# Substitutions in a minibinder against the acetolactate synthase 2 small subunit

A site made of a helix beside a β-strand poses a mixed chemical problem. It presents backbone groups, nonpolar side chains and charges close together, and a binder has to accommodate them all while displacing water. This was the setting for an 89-residue minibinder directed at the acetolactate synthase 2 small subunit from Alkalimarinus. All structures and binding effects described here were computed, and none was measured.

Target sequence: MSQMNKTQTTIQCNVENTPAILERLLRTIRVRGFALENLAMKTNDQNLDIELNVCGERNITMLVNQLNKLVDVNHIYLADDAANERMSA

Starting binder sequence: DEEVEIVIGGLRLTISASEDSFTITITNNESDRIVAVIVVQILKYFQKHPFDADDLRRKFNLAKRRSDADEDALEALLEALFDDDDDDD

Here is the predicted structure of the unmutated complex.
Amino acid sequence: MSQMNKTQTTIQCNVENTPAILERLLRTIRVRGFALENLAMKTNDQNLDIELNVCGERNITMLVNQLNKLVDVNHIYLADDAANERMSA
Amino acid sequence: DEEVEIVIGGLRLTISASEDSFTITITNNESDRIVAVIVVQILKYFQKHPFDADDLRRKFNLAKRRSDADEDALEALLEALFDDDDDDD
Repeated sequence: MSQMNKTQTTIQCNVENTPAILERLLRTIRVRGFALENLAMKTNDQNLDIELNVCGERNITMLVNQLNKLVDVNHIYLADDAANERMSA
Repeated sequence: DEEVEIVIGGLRLTISASEDSFTITITNNESDRIVAVIVVQILKYFQKHPFDADDLRRKFNLAKRRSDADEDALEALLEALFDDDDDDD
């Protein structure tokens, strides 16, 4: 009925400092049906630390699996997983 | 302490730099394609130049004015203005 049920997820990743990986990263998010709401990026020598706030109705694990297949992605971390929420107790 | 804020192509873009890094924050409403272009051009810029808020502001504002809200023109102008053809002078 409504798209008000979309889930916002924060993805944190470290990638190689190449322009091509950013294009592939952002394209993969879009193709998988997520909207990019916010991006923050910080350089560290030859790598990029990227925080992505994405919104979508699909399974975020599927997106993370696709991002992990990219050649220049070193690490991906989900900031909104349930384990972090349980630690608040 | 230097910060650039630009509204361009349906995006709000903030670029800031510190001594050892830079941060790009983009709030995207409608134009994931332009987000990818902007991030790629800024990465290439920082591989060749130190952070220069006035130069970045000038390039983005010129691209914004000349494109007149045409996304194809905006992409082409961003790629041209951030190219190092200025070094040919």

In the starting model, the binder's third strand lay along target Asn38 to Thr43. Its first helix faced target Leu22, Glu23 and Leu26 and reached nearby strand and loop residues. Below, target residues are always labelled as such, and all others belong to the binder.

## The first helix and the adjoining strand

With arginine in place of both Leu43 and Lys44, predicted binding fell sharply. Leu43 had rested against target Leu22, Met41 and Leu48, and Lys44 against target Pro19, but this candidate could not be placed reliably on the target. Burying a charge in the leucine's nonpolar surroundings was the likelier cause, although the two substitutions were not separated.

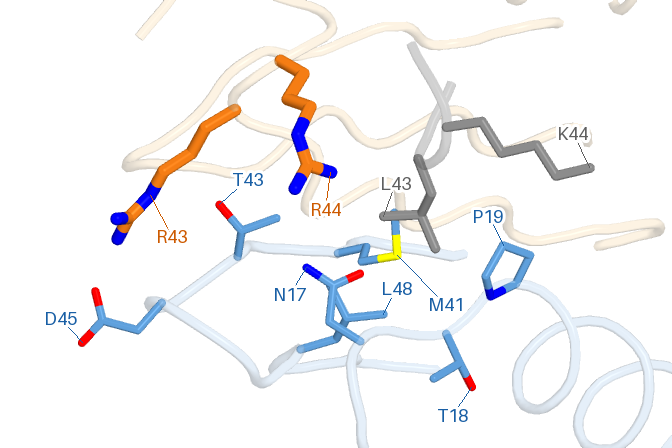
Arginine at positions 43 and 44, laid onto the earlier pose near target Pro19, Met41 and Leu48, with old side chains gray, new ones orange and target residues blue. Each close-up shows one of several predicted models, with close polar atoms joined by dashes; only those that persist from model to model count as bonds in the text.

Swapping in asparagine for Thr23 and isoleucine for Gln47 gave a stronger predicted binder. Thr23 had only grazed target Met41, whereas Asn23 hydrogen-bonded to target Asn38. Ile47 gave up the glutamine's hydrogen bond to the backbone of target Asn17 and lay against target Met41, a suitably nonpolar partner. The pose also shifted: Val40 met target Leu22 and Leu26, Ile24 gained a backbone hydrogen bond to target Asn38, and Ala36 drew away from target Leu26. Neither substitution could be credited alone, and both passed into the new running best.

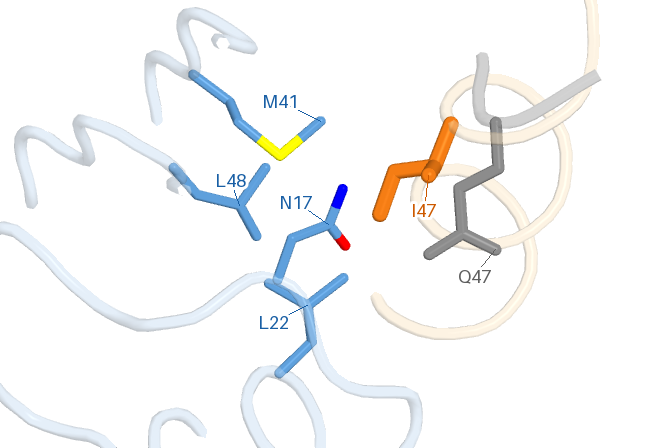
Isoleucine in place of Gln47, with the old binder laid onto the new pose, near target Asn17, Leu22, Met41 and Leu48.

Carrying glutamate in place of Asp20 and serine in place of Val39, the binder formed a far weaker modelled interaction than the running best. Asp20 had made a salt bridge with target Lys42, and Val39 had touched target Leu26. No dependable pose remained. Since glutamate preserved the charge, suspicion fell mainly on serine, which is small, polar and a poor partner for leucine.

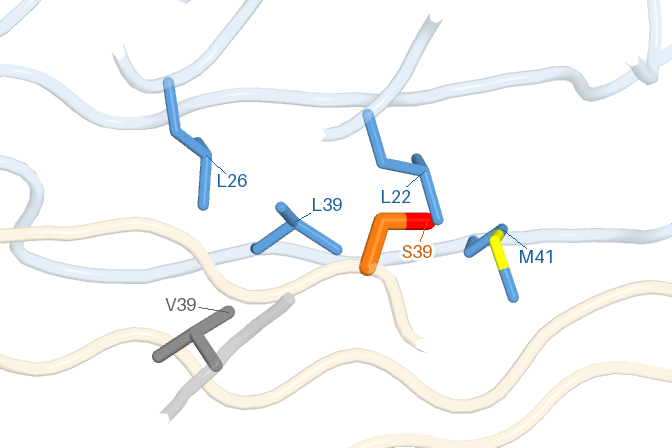
Serine in place of Val39, laid onto the earlier pose near target Leu22, Leu26, Leu39 and Met41.

Introduced alone, tyrosine in place of Lys44 was a setback for predicted binding. The lysine had formed a salt bridge with target Glu23. The tyrosine lay against target Pro19 instead, and Phe22 lost its side-chain contact with target Met41. Ring contact with proline apparently did not repay these losses.

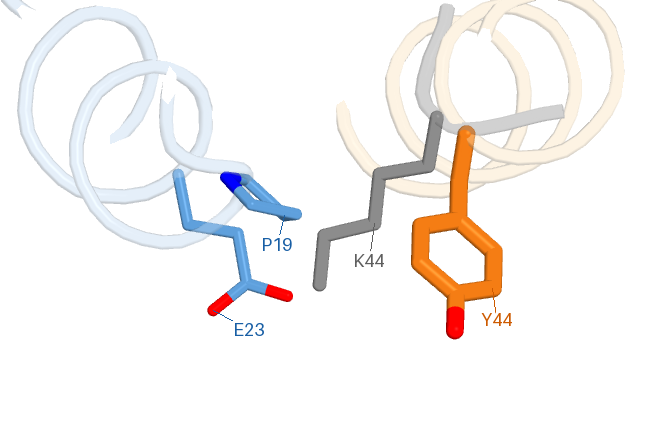
Tyrosine in place of Lys44, beside target Pro19 and Glu23.

## The third strand and the binder's loops

As for histidine in place of Asn23, computed binding stayed about where it was. The hydrogen bond to target Asn38 gave way to contact with target Ala40. Elsewhere, Asn29 bonded to the backbone of target Leu36, and Ile47 reached target Leu48. These gains may have offset the lost bond, and Asn23 was retained.

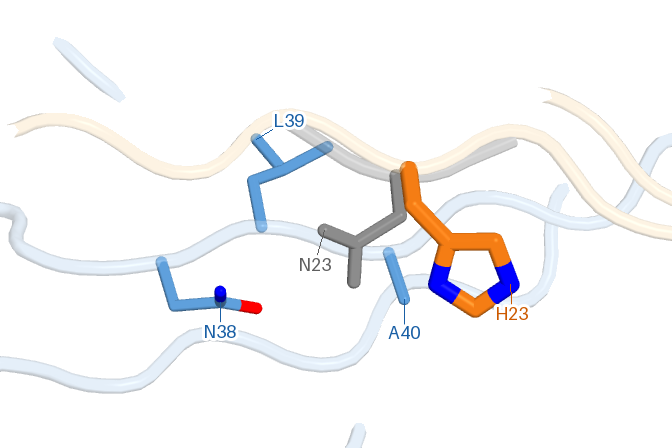
Histidine in place of Asn23, beside target Asn38, Leu39 and Ala40.

With alanine in place of Asp20 and valine in place of Ile26, predicted binding fell. Ala20 could not form the salt bridge with target Lys42 and scarcely reached the target. Val26 kept the backbone pairing with target Glu37, but its shorter side chain touched that glutamate instead of target Leu36. Either loss could have been responsible.

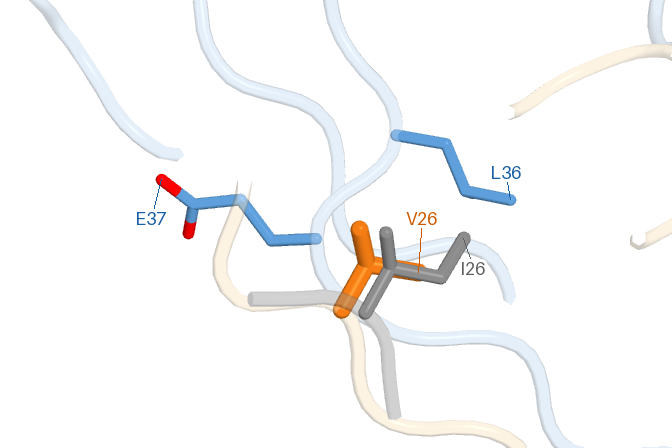
Valine in place of Ile26, beside target Leu36 and Glu37.

Swapping in alanine for Ile24 and serine for Thr25 left a much weaker predicted binder. The backbone of Ile24 had bonded to target Asn38 and Leu39, and Thr25 to target Asn38, but the candidate had no reliable pose. Both original residues are β-branched, a shape that favors extended backbone, so replacing them may have loosened the pairing strand.

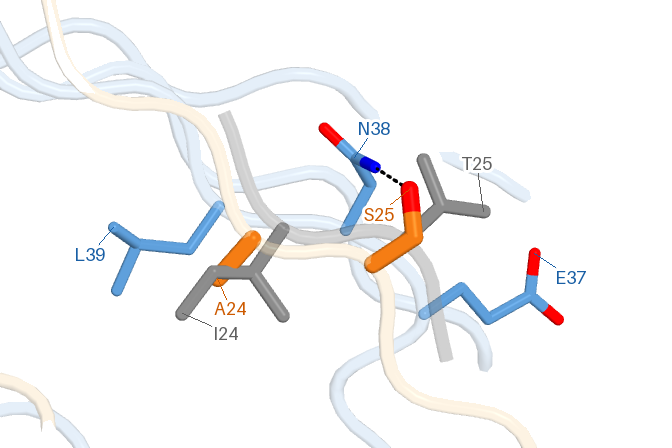
Alanine in place of Ile24 and serine in place of Thr25, near target Glu37, Asn38 and Leu39.

Carrying alanine in place of Gly9, the binder roughly matched the running best in modelled binding. Neither residue at this loop position made steady contact with the target. Elsewhere, Asn29 and Ser31 gained contacts with target Phe34 to Leu36, while Phe22 and Asp32 lost contacts with target Met41 and Arg30, respectively. Glycine was retained.

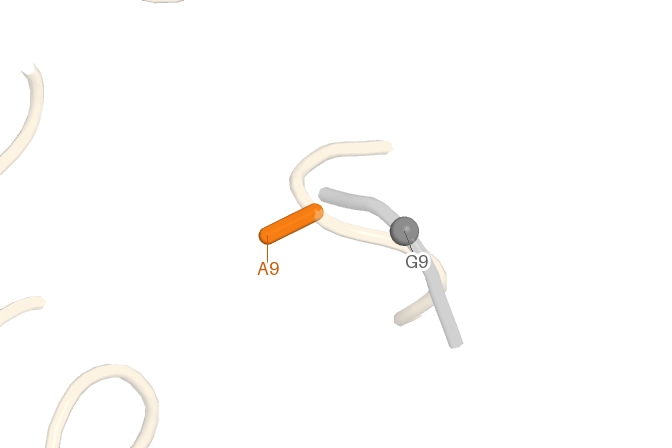
Alanine in place of Gly9, with the old binder laid onto the new pose and no target residue close enough to be drawn.

Lysine in place of Ile24, introduced alone, was a severe setback for predicted binding. The complex could no longer be modelled with confidence. Because the isoleucine had bonded to target Asn38 and Leu39 through its backbone, the side chain's role had to be inferred. A flexible, charged residue probably supported the strand poorly beside the nonpolar target Leu39.

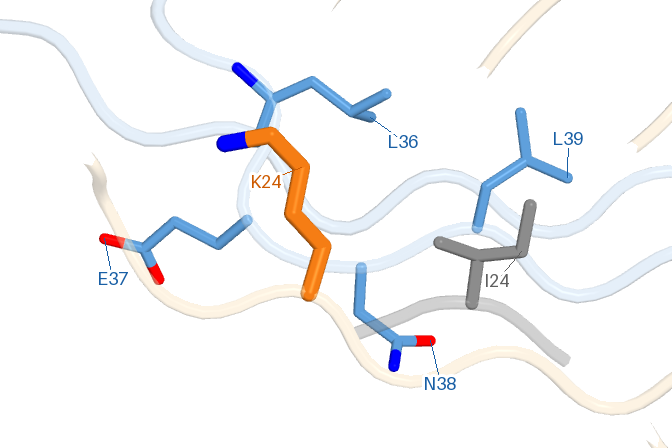
Lysine in place of Ile24, laid onto the earlier pose near target Leu36 to Leu39.

## The helix-to-helix contact and the strand pairing

When it came to aspartate in place of Ala36, computed binding got better. The alanine had hardly reached target Leu26. The aspartate lay against target Leu26 and Arg30 and formed a salt bridge with the arginine, which Asp32 no longer touched. Asn29 also bonded to the backbone of target Leu36, and Ile47 met target Leu48. A longer, polar side chain seemed to suit this boundary between nonpolar and charged surface, and the candidate became the running best.

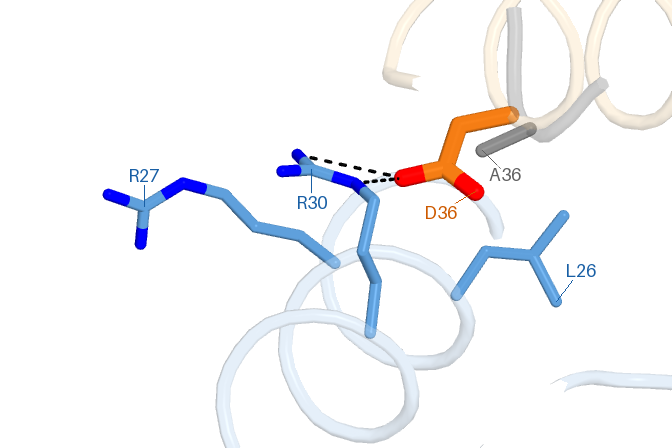
Aspartate in place of Ala36, beside target Leu26, Arg27 and Arg30.

With phenylalanine in place of Ile24 and glutamine in place of Asn29, predicted binding fell steeply. Phe24 preserved the backbone bonds to target Asn38 and Leu39, but Gln29 lost the asparagine's bond to the backbone of target Leu36. The ring may have been too bulky or the glutamine too long, though the contacts did not account for so large a decline.

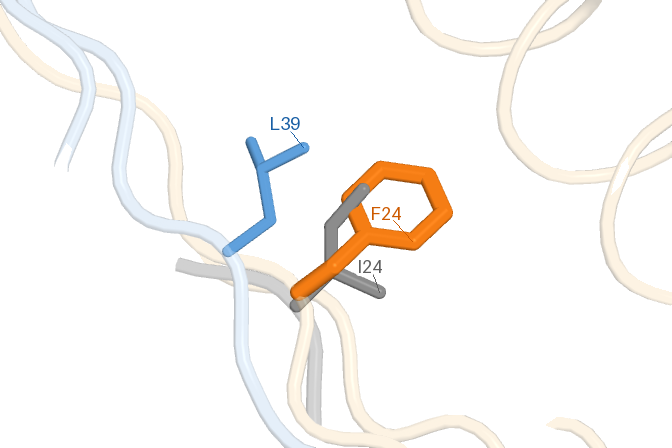
Phenylalanine in place of Ile24, beside target Leu39.

Swapping in threonine for Ser21 and isoleucine for Phe22 produced a stronger predicted binder. Thr21 touched target Lys42 less than the serine had, and Ile22 kept both backbone and side-chain contact with target Met41. The gains lay nearby: Asp20 paired with the backbone of target Thr43, and Phe46 settled against that residue. The two β-branched residues may together have steadied the strand and extended its pairing. Both were carried into the running best.

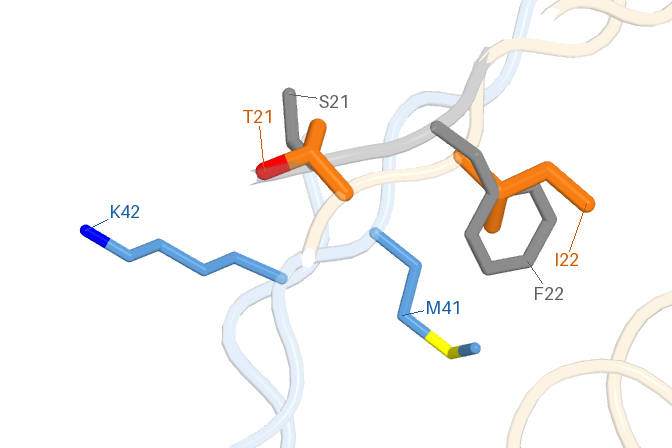
Threonine in place of Ser21 and isoleucine in place of Phe22, beside target Met41 and Lys42.

Carrying valine in place of Ile15 and asparagine in place of Asp20, the binder about equalled the running best in modelled binding. Position 15, in the second strand, stayed clear of the target. Asn20 lost contact with target Lys42 but kept the backbone pairing with target Thr43 and added a hydrogen bond there. A charge at position 20 thus appeared dispensable at this stage. Neither substitution was kept.

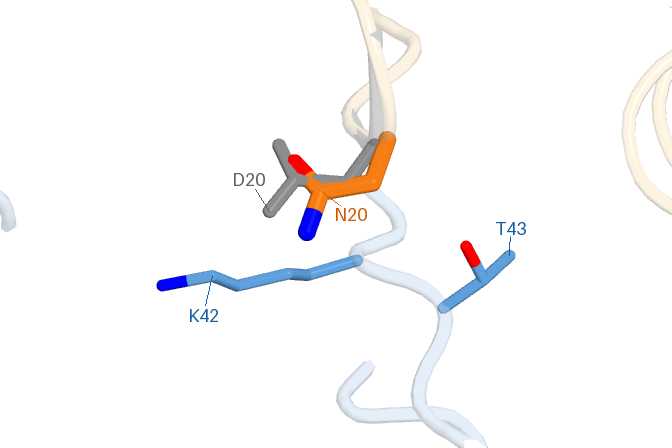
Asparagine in place of Asp20, beside target Lys42 and Thr43.

Introduced together, phenylalanine in place of Asn29 and isoleucine in place of Val40 were a setback for predicted binding. Ile40 touched target Leu22, Glu23 and Leu26, just as the valine had. Phe29, whose side chain cannot make the asparagine's hydrogen bond, lost contact with target Ala35 and Leu36. This pointed to position 29, although crowding by Ile40 was not excluded.

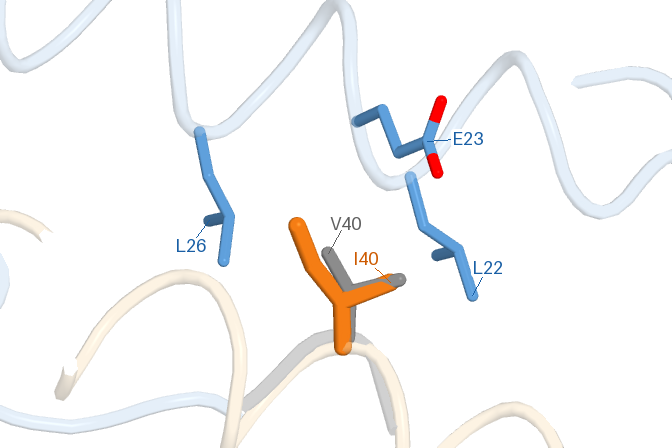
Isoleucine in place of Val40, beside target Leu22, Glu23 and Leu26.

## The middle of the strand and the face of the first helix

As for lysine in place of Ile24, now tested on the current running best, computed binding got much worse. Once again no credible pose emerged to preserve the backbone bonds to target Asn38 and Leu39. The contacts gained in the meantime evidently could not compensate for a lysine here.

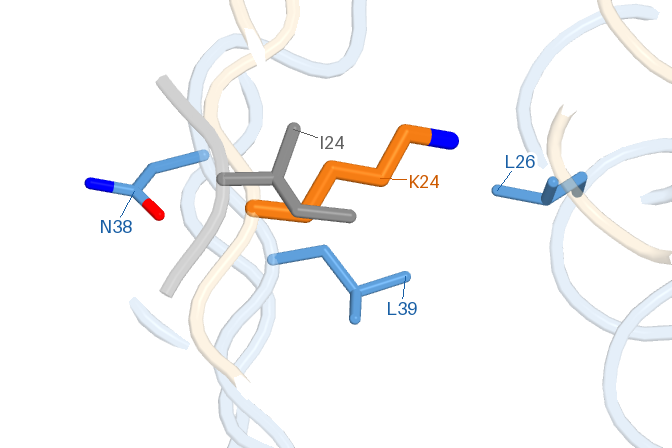
Lysine in place of Ile24, near target Leu26, Asn38 and Leu39.

With valine in place of Ile24 and histidine in place of Arg33, predicted binding stayed level. Val24 maintained both backbone bonds, consistent with a preference for a β-branched, nonpolar residue. His33 largely withdrew from target Arg30, giving up contact but also removing a like-charge pairing, and these effects may have cancelled. The running best was unchanged.

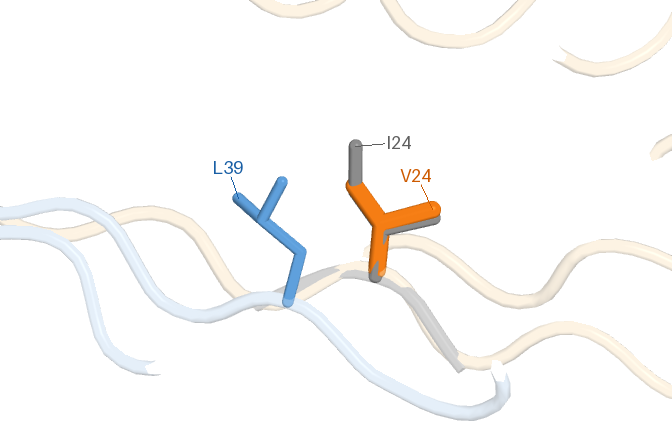
Valine in place of Ile24, beside target Leu39.

Swapping in glutamate for Asn29 and valine for Leu43 gave a weaker predicted binder. Glu29 lost contact with target Ala35 and Leu36, plausibly because a carboxylate cannot donate a hydrogen bond. Val43 still touched target Leu22, Leu39 and Met41, though perhaps less snugly. Ile22, Arg33 and Phe46 each lost a contact, while Asp32 regained target Arg30. The cost could not be assigned to either substitution.

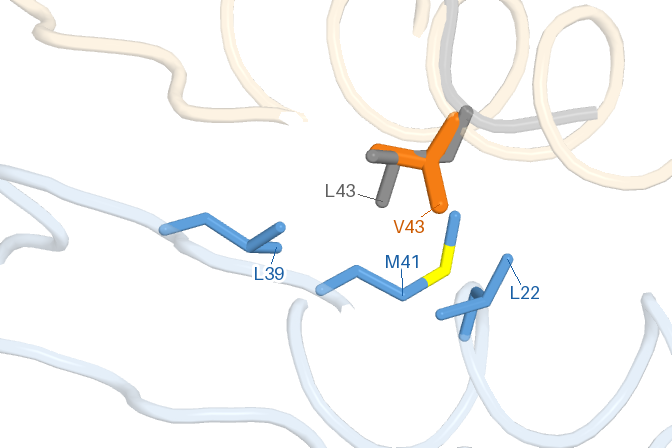
Valine in place of Leu43, beside target Leu22, Leu39 and Met41.

Carrying asparagine in place of Asp36 and glutamate in place of Ala80, the binder formed a modelled interaction similar to that of the running best. Position 80, in the third helix, made no steady target contact. Asn36 lost the salt bridge with target Arg30 but still touched target Leu26 and hydrogen-bonded to its backbone, while Val39 reached target Leu36. The earlier benefit at position 36 therefore may not have required a charge. Neither substitution was adopted.

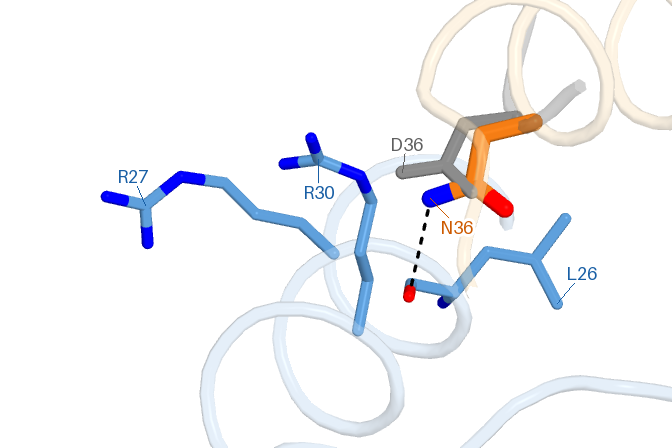
Asparagine in place of Asp36, beside target Leu26, Arg27 and Arg30.

## The interface as a whole

The best design overall carried Thr21, Ile22, Asn23, Asp36 and Ile47. It was predicted to bind far better than the starting design, and its interface was modelled with confidence.

Final binder sequence: DEEVEIVIGGLRLTISASEDTINITITNNESDRIVDVIVVQILKYFIKHPFDADDLRRKFNLAKRRSDADEDALEALLEALFDDDDDDD

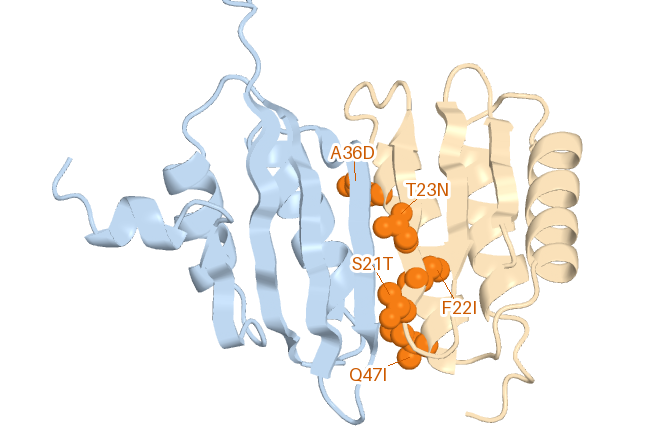
The final complex, with the target pale blue, the binder pale orange and side chains that differ from the start shown as orange spheres.

The predictions favored a binder whose residues 20 to 26 paired with the backbone of target Glu37 to Thr43. Position 24 suited isoleucine or valine, and the β-branched pair Thr21 and Ile22 was preferred to serine and phenylalanine. Asn23 and Thr25 supplied hydrogen bonds to target Asn38, with histidine tolerated at 23, and Ile26 covered target Leu36. Beyond the strand, Asn29 bonded to the target backbone. Every candidate that replaced it fared worse, although each carried a second substitution.

On the helix, the models favored nonpolar Val39, Val40, Leu43 and Ile47 against target Leu22, Leu26, Leu39, Met41 and Leu48. Polar residues flanked this patch, with Lys44 facing target Glu23 and aspartate or asparagine at 36 beside target Leu26. The predictions argued most directly against lysine at 24 and tyrosine at 44. Less certainly, because the evidence came from paired substitutions, they also disfavored alanine or phenylalanine at 24, shorter side chains at 20 and 26, and polar or charged residues at 39 and 43.